# Minibinder swaps against an Actinomycetes carboxypeptidase regulatory-like domain

The target was the carboxypeptidase regulatory-like domain-containing protein from Actinomycetes bacterium.

Target sequence: MTKLVGRVTVHGGEKVAETAVVELHNSVGDVVDQVQVDADGRYTYHLAPGSWSLNIWDAHGHRGKAEVELAEGDEKSCDIDLKEPEGGH

Starting binder sequence: LSLLELAMEKFGAKEAIVIEEEKNFLNAVLKVPPSSKFKKNPNDEPSLQVRIYKRKGKYRIFMNVLDKNGKVIERFRKEGDSVDEAFEEILKQ

Predicted complex (target, then binder):
């Protein structure tokens, strides 16, 4: 069992992404879970070892992605700063 | 009709924030009308965050009901051979 934690921000880390949802994808691209960050923008997943992907957004249209590799007994931190959609202007 | 147009029509939304959209993929926040079944109290201002993708010939929908502050208060996870089938499964709730 592994642990993946992190903090979600916007604007280059200036603000907490208070409404962010962190969507967990397995190695074949299926969505296996979603968790909304706490008031400090933090999230936690308890995962089996392997390759995982995160798709993150907030209610204002900001988005981000990450990929992580977890070994048995790992605790990893993955902080994500959300960006505005491309061509959003 | 695009996935965004289908979702807006199905839930009666006239406004949306699009997070990401492709032919077989949607992630958007829809503003629901006052008559929506997702408005449980007169003072509620819910939004519907709708996530759609196609995998192995099925459409999968993950929908989050958001309160006025953007907090998830209810979740739906459905699938169907068409987007309309998956939406109907959500509306049966």
């Amino acid at each position: 069992m592994t642990k993946l934690v992190g903090r979600v921000t916007v604007h280059g880390g200036e603000k907490v992404a208070e409404t962010a949802v962190v969507e967990l994808h397995n190695s074949v691209g299926d969505v296996v879970d979603q968790v909304q960050v706490d008031a400090d923008g933090r999230y936690t997943y308890h995962l089996a070892p392997g390759s995982w992907s995160l798709n993150i957004w907030d209610a204002h249209g900001h988005r981000g992605k990450a990929e992580v590799e977890l070994a048995e007994g790992d605790e990893k931190s993955c902080d994500i700063d959300l960006k505005e959609p491309e061509g959003g202007h | 009709l695009s996935l965004l147009e289908l979702a807006m029509e199905k839930f009666g939304a006239k406004e949306a924030i699009v997070i990401e959209e492709e032919k077989n993929f949607l992630n958007a926040v829809l503003k629901v009308p006052p008559s929506s079944k997702f408005k449980k109290n007169p003072n509620d201002e819910p939004s519907l965050q709708v996530r759609i993708y196609k995998r192995k010939g099925k459409y999968r929908i993950f929908m989050n009901v958001l309160d006025k502050n953007g907090k998830v208060i209810e979740r739906f996870r459905k699938e169907g051979d068409s987007v309309d089938e998956a939406f109907e499964e959500i509306l049966k709730q």

All structures and changes in binding described here came from computation, and none was measured.

## Design 1: N27->A

With N27->A in place, the binder was predicted to fall far short of the parent sequence, at this point the starting binder. N27, on the binder's second strand, had rested against target W57. With alanine there, the complex could not be modelled with confidence. This suggested that the fit of the asparagine amide beside the tryptophan ring helped seat the binder.

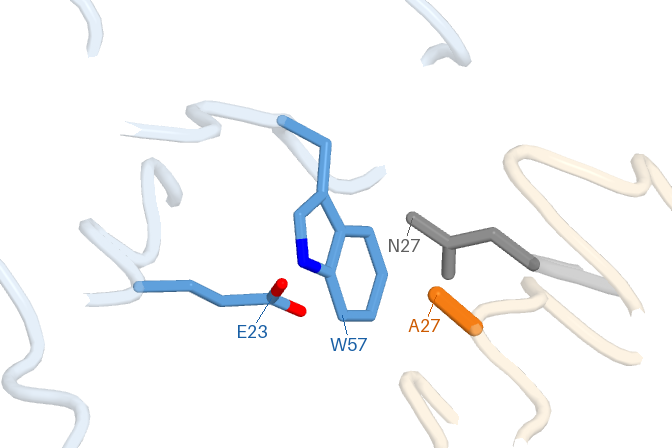
N27->A beside target E23 and W57, with the old side chain in gray, the new one in orange and target residues in blue. These views use one predicted model apiece and draw its polar contacts as dashes; the description keeps to bonds found in a majority of the models.

## Design 2: N27->Y

The N27->Y variant was assessed next, and its computed binding was far weaker than that of the parent sequence. An aromatic ring can in principle stack on a tryptophan, but putting one in place of the asparagine beside target W57 left no reliable binding arrangement. A larger surface was apparently no substitute for the original fit.

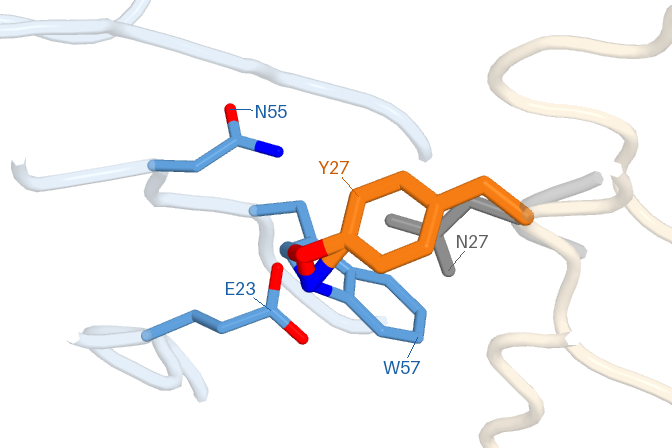
N27->Y with target E23, N55 and W57.

## Design 3: E20->M

The E20->M variant was predicted to engage the target far less strongly than the parent sequence did. E20, on the binder's first strand, had lain against target R63 and formed a salt bridge with it. Methionine kept the packing but had no charge to pair with the arginine, which probably explained the drop. New packing of binder R51 against target E23 and W57 did not compensate.

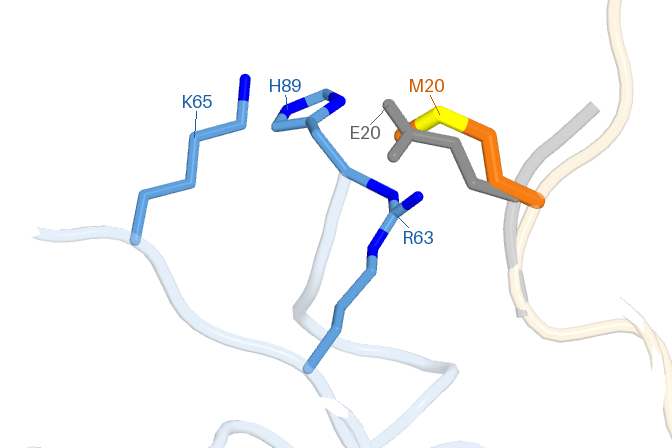
E20->M with target R63, K65 and H89.

## Design 4: R51->Y

The R51->Y variant's modelled affinity sank far below that of the parent sequence. R51, on the binder's third strand, had formed a salt bridge with target E23. Tyrosine made a hydrogen bond to that glutamate and packed against target V21 and Q34, and the binder sat differently on the target. A neutral hydroxyl was probably a poor replacement for a positive charge, although the shift made the cause hard to isolate.

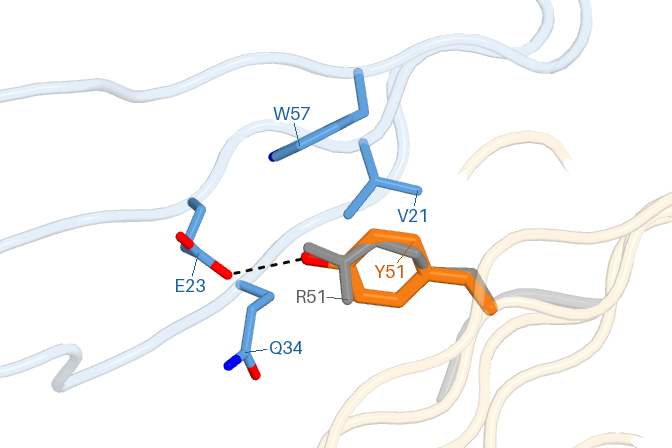
R51->Y with target V21, E23, Q34 and W57, the old binder overlaid on the new pose.

## Design 5: R75->Q

With R75->Q in place, the binder was expected to underperform the parent sequence. From the binder's fifth strand, R75 had donated a hydrogen bond to the backbone of target Q34. Glutamine only grazed that residue, probably because it lacked the reach of arginine. Binder R51 again gained packing against target E23 and W57 without making up the loss.

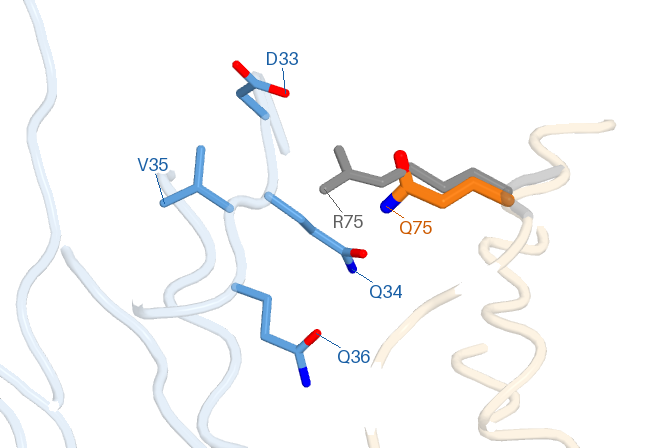
R75->Q with target D33, Q34, V35 and Q36.

## Design 6: N27->S

For the N27->S variant, predicted binding was far weaker than that of the parent sequence. Serine kept a small polar group at the position that had touched target W57, yet no dependable model of the complex emerged. Polarity alone thus seemed insufficient, as a short hydroxyl has neither the length nor the flat shape of an amide.

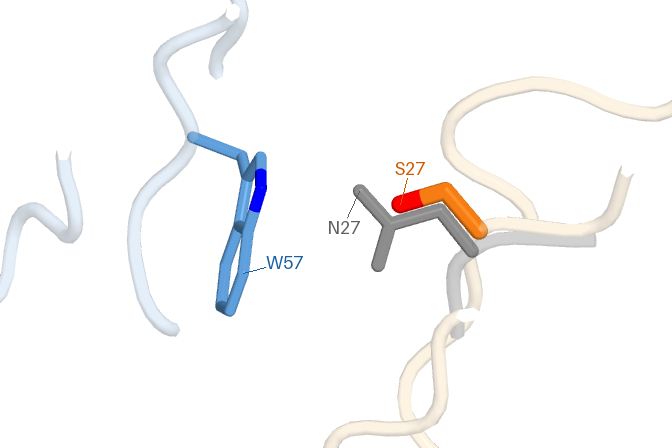
N27->S with target W57.

## Design 7: V72->I

The V72->I variant was computed to engage the target more strongly than the parent sequence did. V72, in a binder loop, had made a backbone hydrogen bond to target Q36 and packed against it, and isoleucine kept both interactions. Its extra carbon may have covered the glutamine more snugly while preserving the branched shape of valine, but the unchanged contacts did not establish this. The swap was carried forward into the parent sequence.

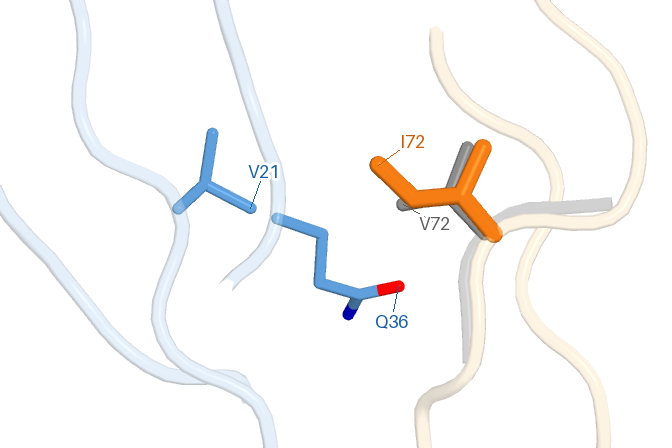
V72->I with target V21 and Q36.

## Design 8: E20->L

The E20->L variant's predicted affinity fell far below that of the parent sequence, which now carried I72. In this parent, binder E20 formed salt bridges with both R63 and K65 of the target. Leucine still touched R63 but lost both charge pairs, again suggesting that a hydrophobic side chain could not serve this basic patch.

Elsewhere, binder Y53 lost its hydrogen bond to the backbone of target V31. Binder R55 gained one to the backbone of target V28, and binder R51 came to lie against target W57.

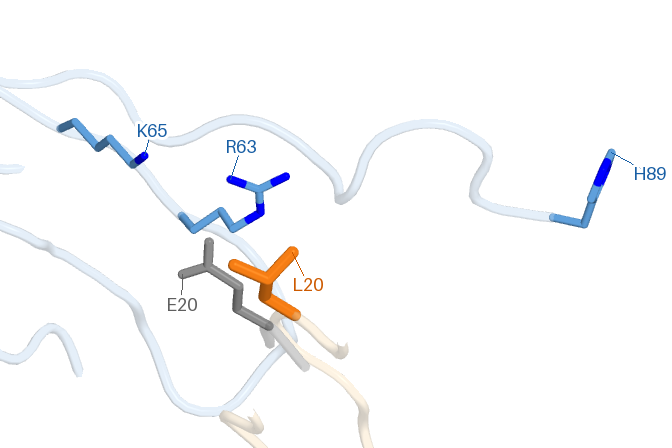
E20->L with target R63, K65 and H89.

## Design 9: I19->M

With I19->M in place, the binder was predicted to bind less well than the parent sequence. I19, on the binder's first strand, had nestled against target W57, G61 and R63 and made a backbone hydrogen bond to R63. Methionine retained everything except the packing against R63. Its flexible, unbranched chain probably filled this site less completely than isoleucine did.

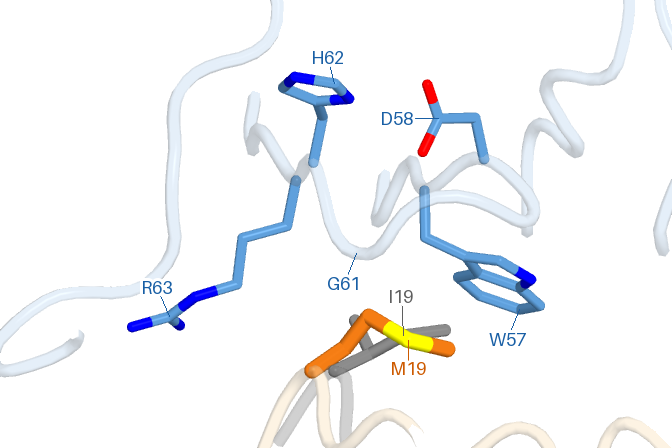
I19->M with target W57, D58, G61, H62 and R63.

## Design 10: R55->Q

When the R55->Q variant was assessed, its modelled binding was far weaker than that of the parent sequence. R55, on the binder's third strand, had packed against target D30 and formed a salt bridge with it. Glutamine stayed in contact but offered only a neutral hydrogen bond, so the missing charge was a likely cause.

The losses spread to other binder residues: I17 left target H60, E20 lost its salt bridge with target K65, and Y53 lost its hydrogen bond to the backbone of target V31. Binder R51 gained contact with target W57.

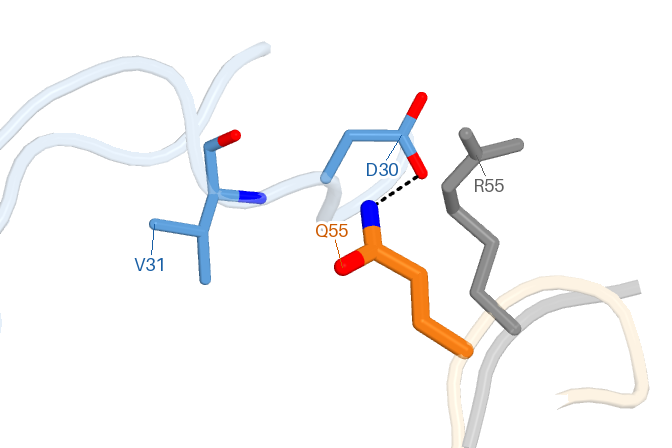
R55->Q with target D30 and V31.

## Design 11: N27->F

The N27->F variant was predicted to engage the target far less strongly than the parent sequence did. Where asparagine had sat against target W57, phenylalanine left the binder's placement uncertain. Since phenylalanine is tyrosine without the hydroxyl, that group was unlikely to have been the sole problem in design 2. Neither ring seemed able to reproduce the fit of the amide.

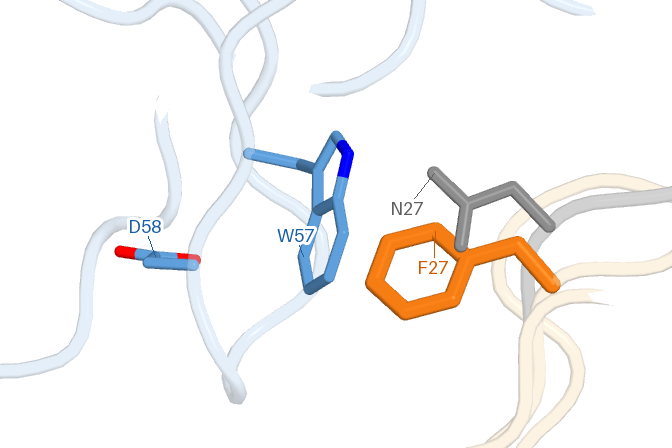
N27->F with target W57 and D58.

## Design 12: E20->D

The E20->D variant's computed affinity stayed about level with that of the parent sequence. The shorter aspartate kept the packing and salt bridge with target R63 but gave up the bridge to target K65. Set beside the methionine and leucine results, this suggested that negative charge mattered more than length here, and that the K65 pairing was dispensable. The parent sequence kept E20.

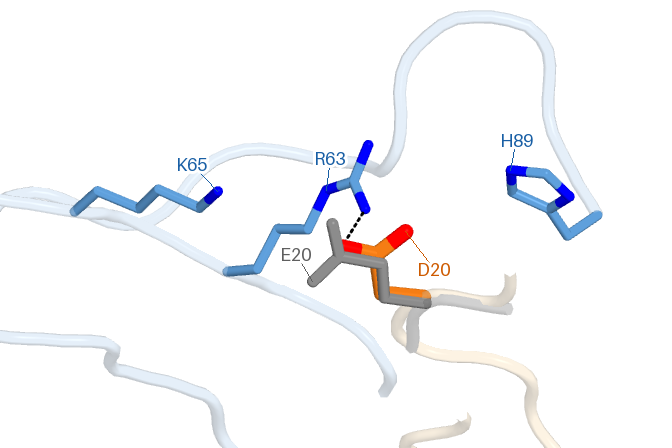
E20->D with target R63, K65 and H89.

## Design 13: E22->Q

With E22->Q in place, the binder was expected to trail the parent sequence. Neither side chain at this position on the binder's first strand made lasting contact with the target. Even so, binder E20 lost its salt bridge with target K65 and binder Y53 lost its hydrogen bond to the backbone of target V31, while binder R51 gained packing against target W57. The effect was presumably indirect, perhaps from less negative charge near the target's basic patch.

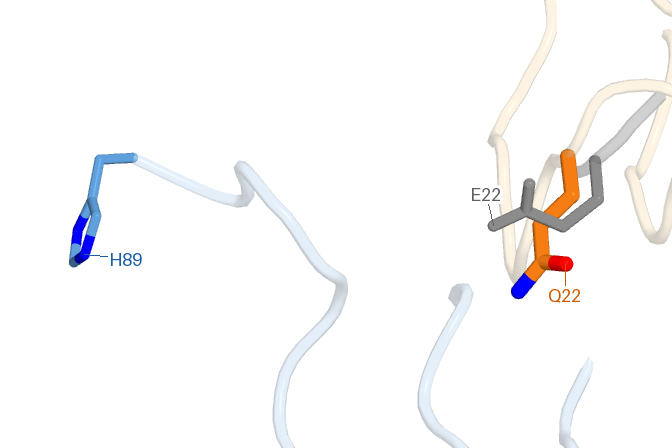
E22->Q with target H89.

## Design 14: F25->Q

The F25->Q variant came next, and its predicted binding was stronger than that of the parent sequence. The swap replaced a hydrophobic ring on the binder's second strand with a polar amide, and neither consistently touched the target. Binder R55 gained a hydrogen bond to the backbone of target V28, while binder E20 stopped packing against target R63. The binder may have settled a little differently, but the contacts gave no clear explanation. Q25 joined I72 in the parent sequence.

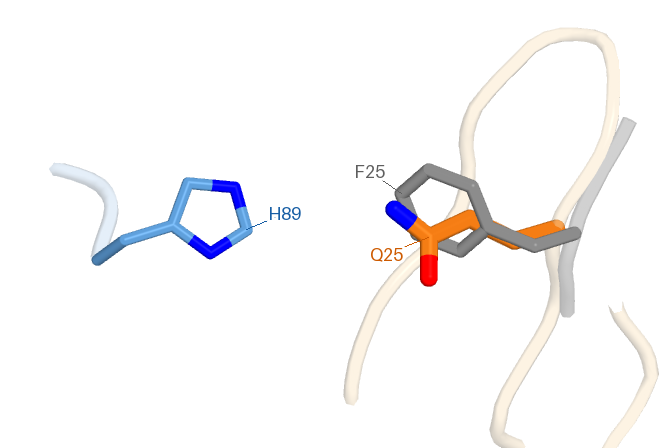
F25->Q with target H89.

## Design 15: I19->V

The I19->V variant was modelled as engaging the target less strongly than the parent sequence did. Valine kept the packing against target W57 and R63 and the backbone hydrogen bond to R63, but no longer touched target G61. Glycine has no side chain to meet a partner halfway, so the additional carbon of isoleucine was probably needed to reach it.

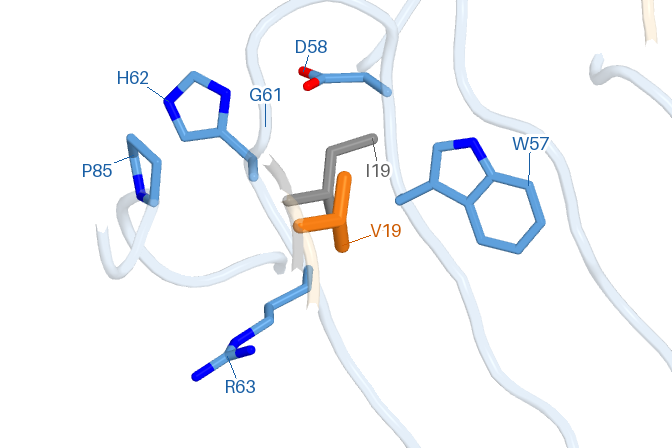
I19->V with target W57, G61, R63 and nearby residues.

## Design 16: N27->R

The N27->R variant's predicted affinity dropped far below that of the parent sequence. Arginine lay against target W57 as asparagine had, so the contacts did not account for the loss. Although arginine often pairs well with tryptophan, touching the ring was apparently not enough. The result fitted a specific preference for the size and shape of asparagine.

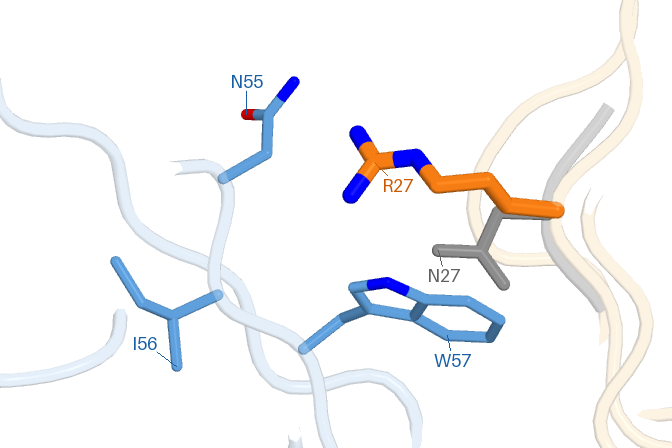
N27->R with target N55, I56 and W57.

## Design 17: I19->L

With I19->L in place, the binder was computed to underperform the parent sequence. Leucine kept the contacts with target W57 and G61 and the backbone hydrogen bond to target R63 but, like methionine, no longer packed against R63. Binder R55 also lost its hydrogen bond to the backbone of target V28. Leucine and isoleucine are the same size, so the position of the branch probably made the difference.

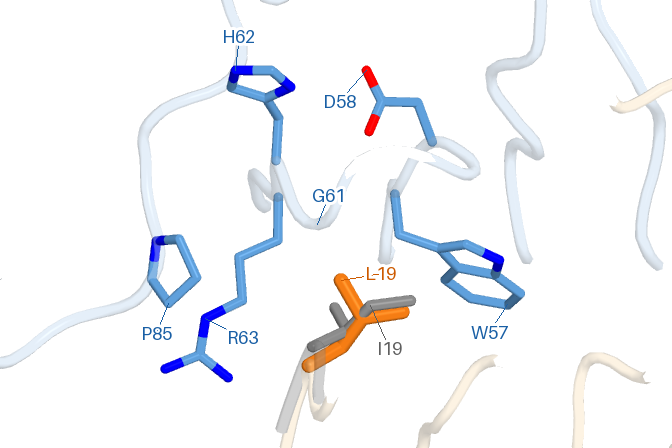
I19->L with target W57, G61, R63 and nearby residues.

## Final sequence and target preferences

The best design overall was design 14, which carried F25->Q/V72->I. It was predicted to bind far better than the starting binder, and its interface was modelled with confidence.

Final binder sequence: LSLLELAMEKFGAKEAIVIEEEKNQLNAVLKVPPSSKFKKNPNDEPSLQVRIYKRKGKYRIFMNVLDKNGKIIERFRKEGDSVDEAFEEILKQ

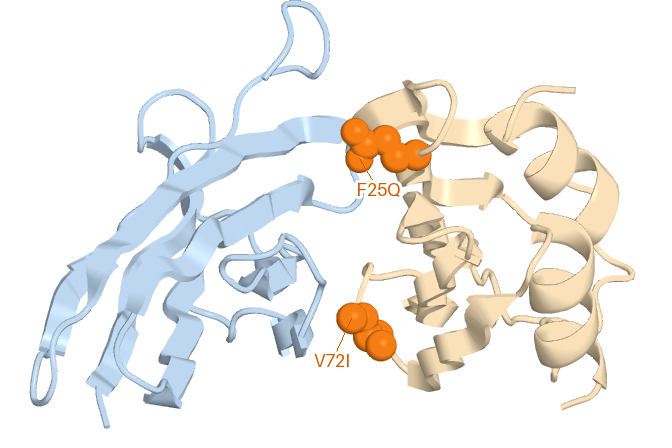
The whole final complex, with the target in pale blue, the binder in pale orange and the side chains from F25->Q/V72->I as orange spheres.

The predictions favored a close fit around target W57. Binder position 27 needed asparagine, as smaller, aromatic and basic replacements all fared far worse. Position 19 did best with isoleucine, the only residue tried that packed against target W57, G61 and R63 together.

They also favored complementary charges: binder R51 opposite target E23, binder R55 opposite target D30, and glutamate or aspartate at binder position 20. The reason for the last preference was less certain, because in the final model E20 lay against target H89 without a steady salt bridge.

Along target Q34 and Q36, the predictions preferred the long hydrogen bond donor R75 and the branched I72 on the binder. Glutamine was preferred to phenylalanine at binder position 25, despite having no steady contact. Other final contacts were never tested by a swap, including binder Y53 and F62 against target V31, and salt bridges from binder R60 and R77 to target D30 and D33, respectively.

The changes to avoid, according to the predictions, were replacing binder N27, altering the length or branching of I19, and removing the charge from E20, E22, R51, R55 or R75.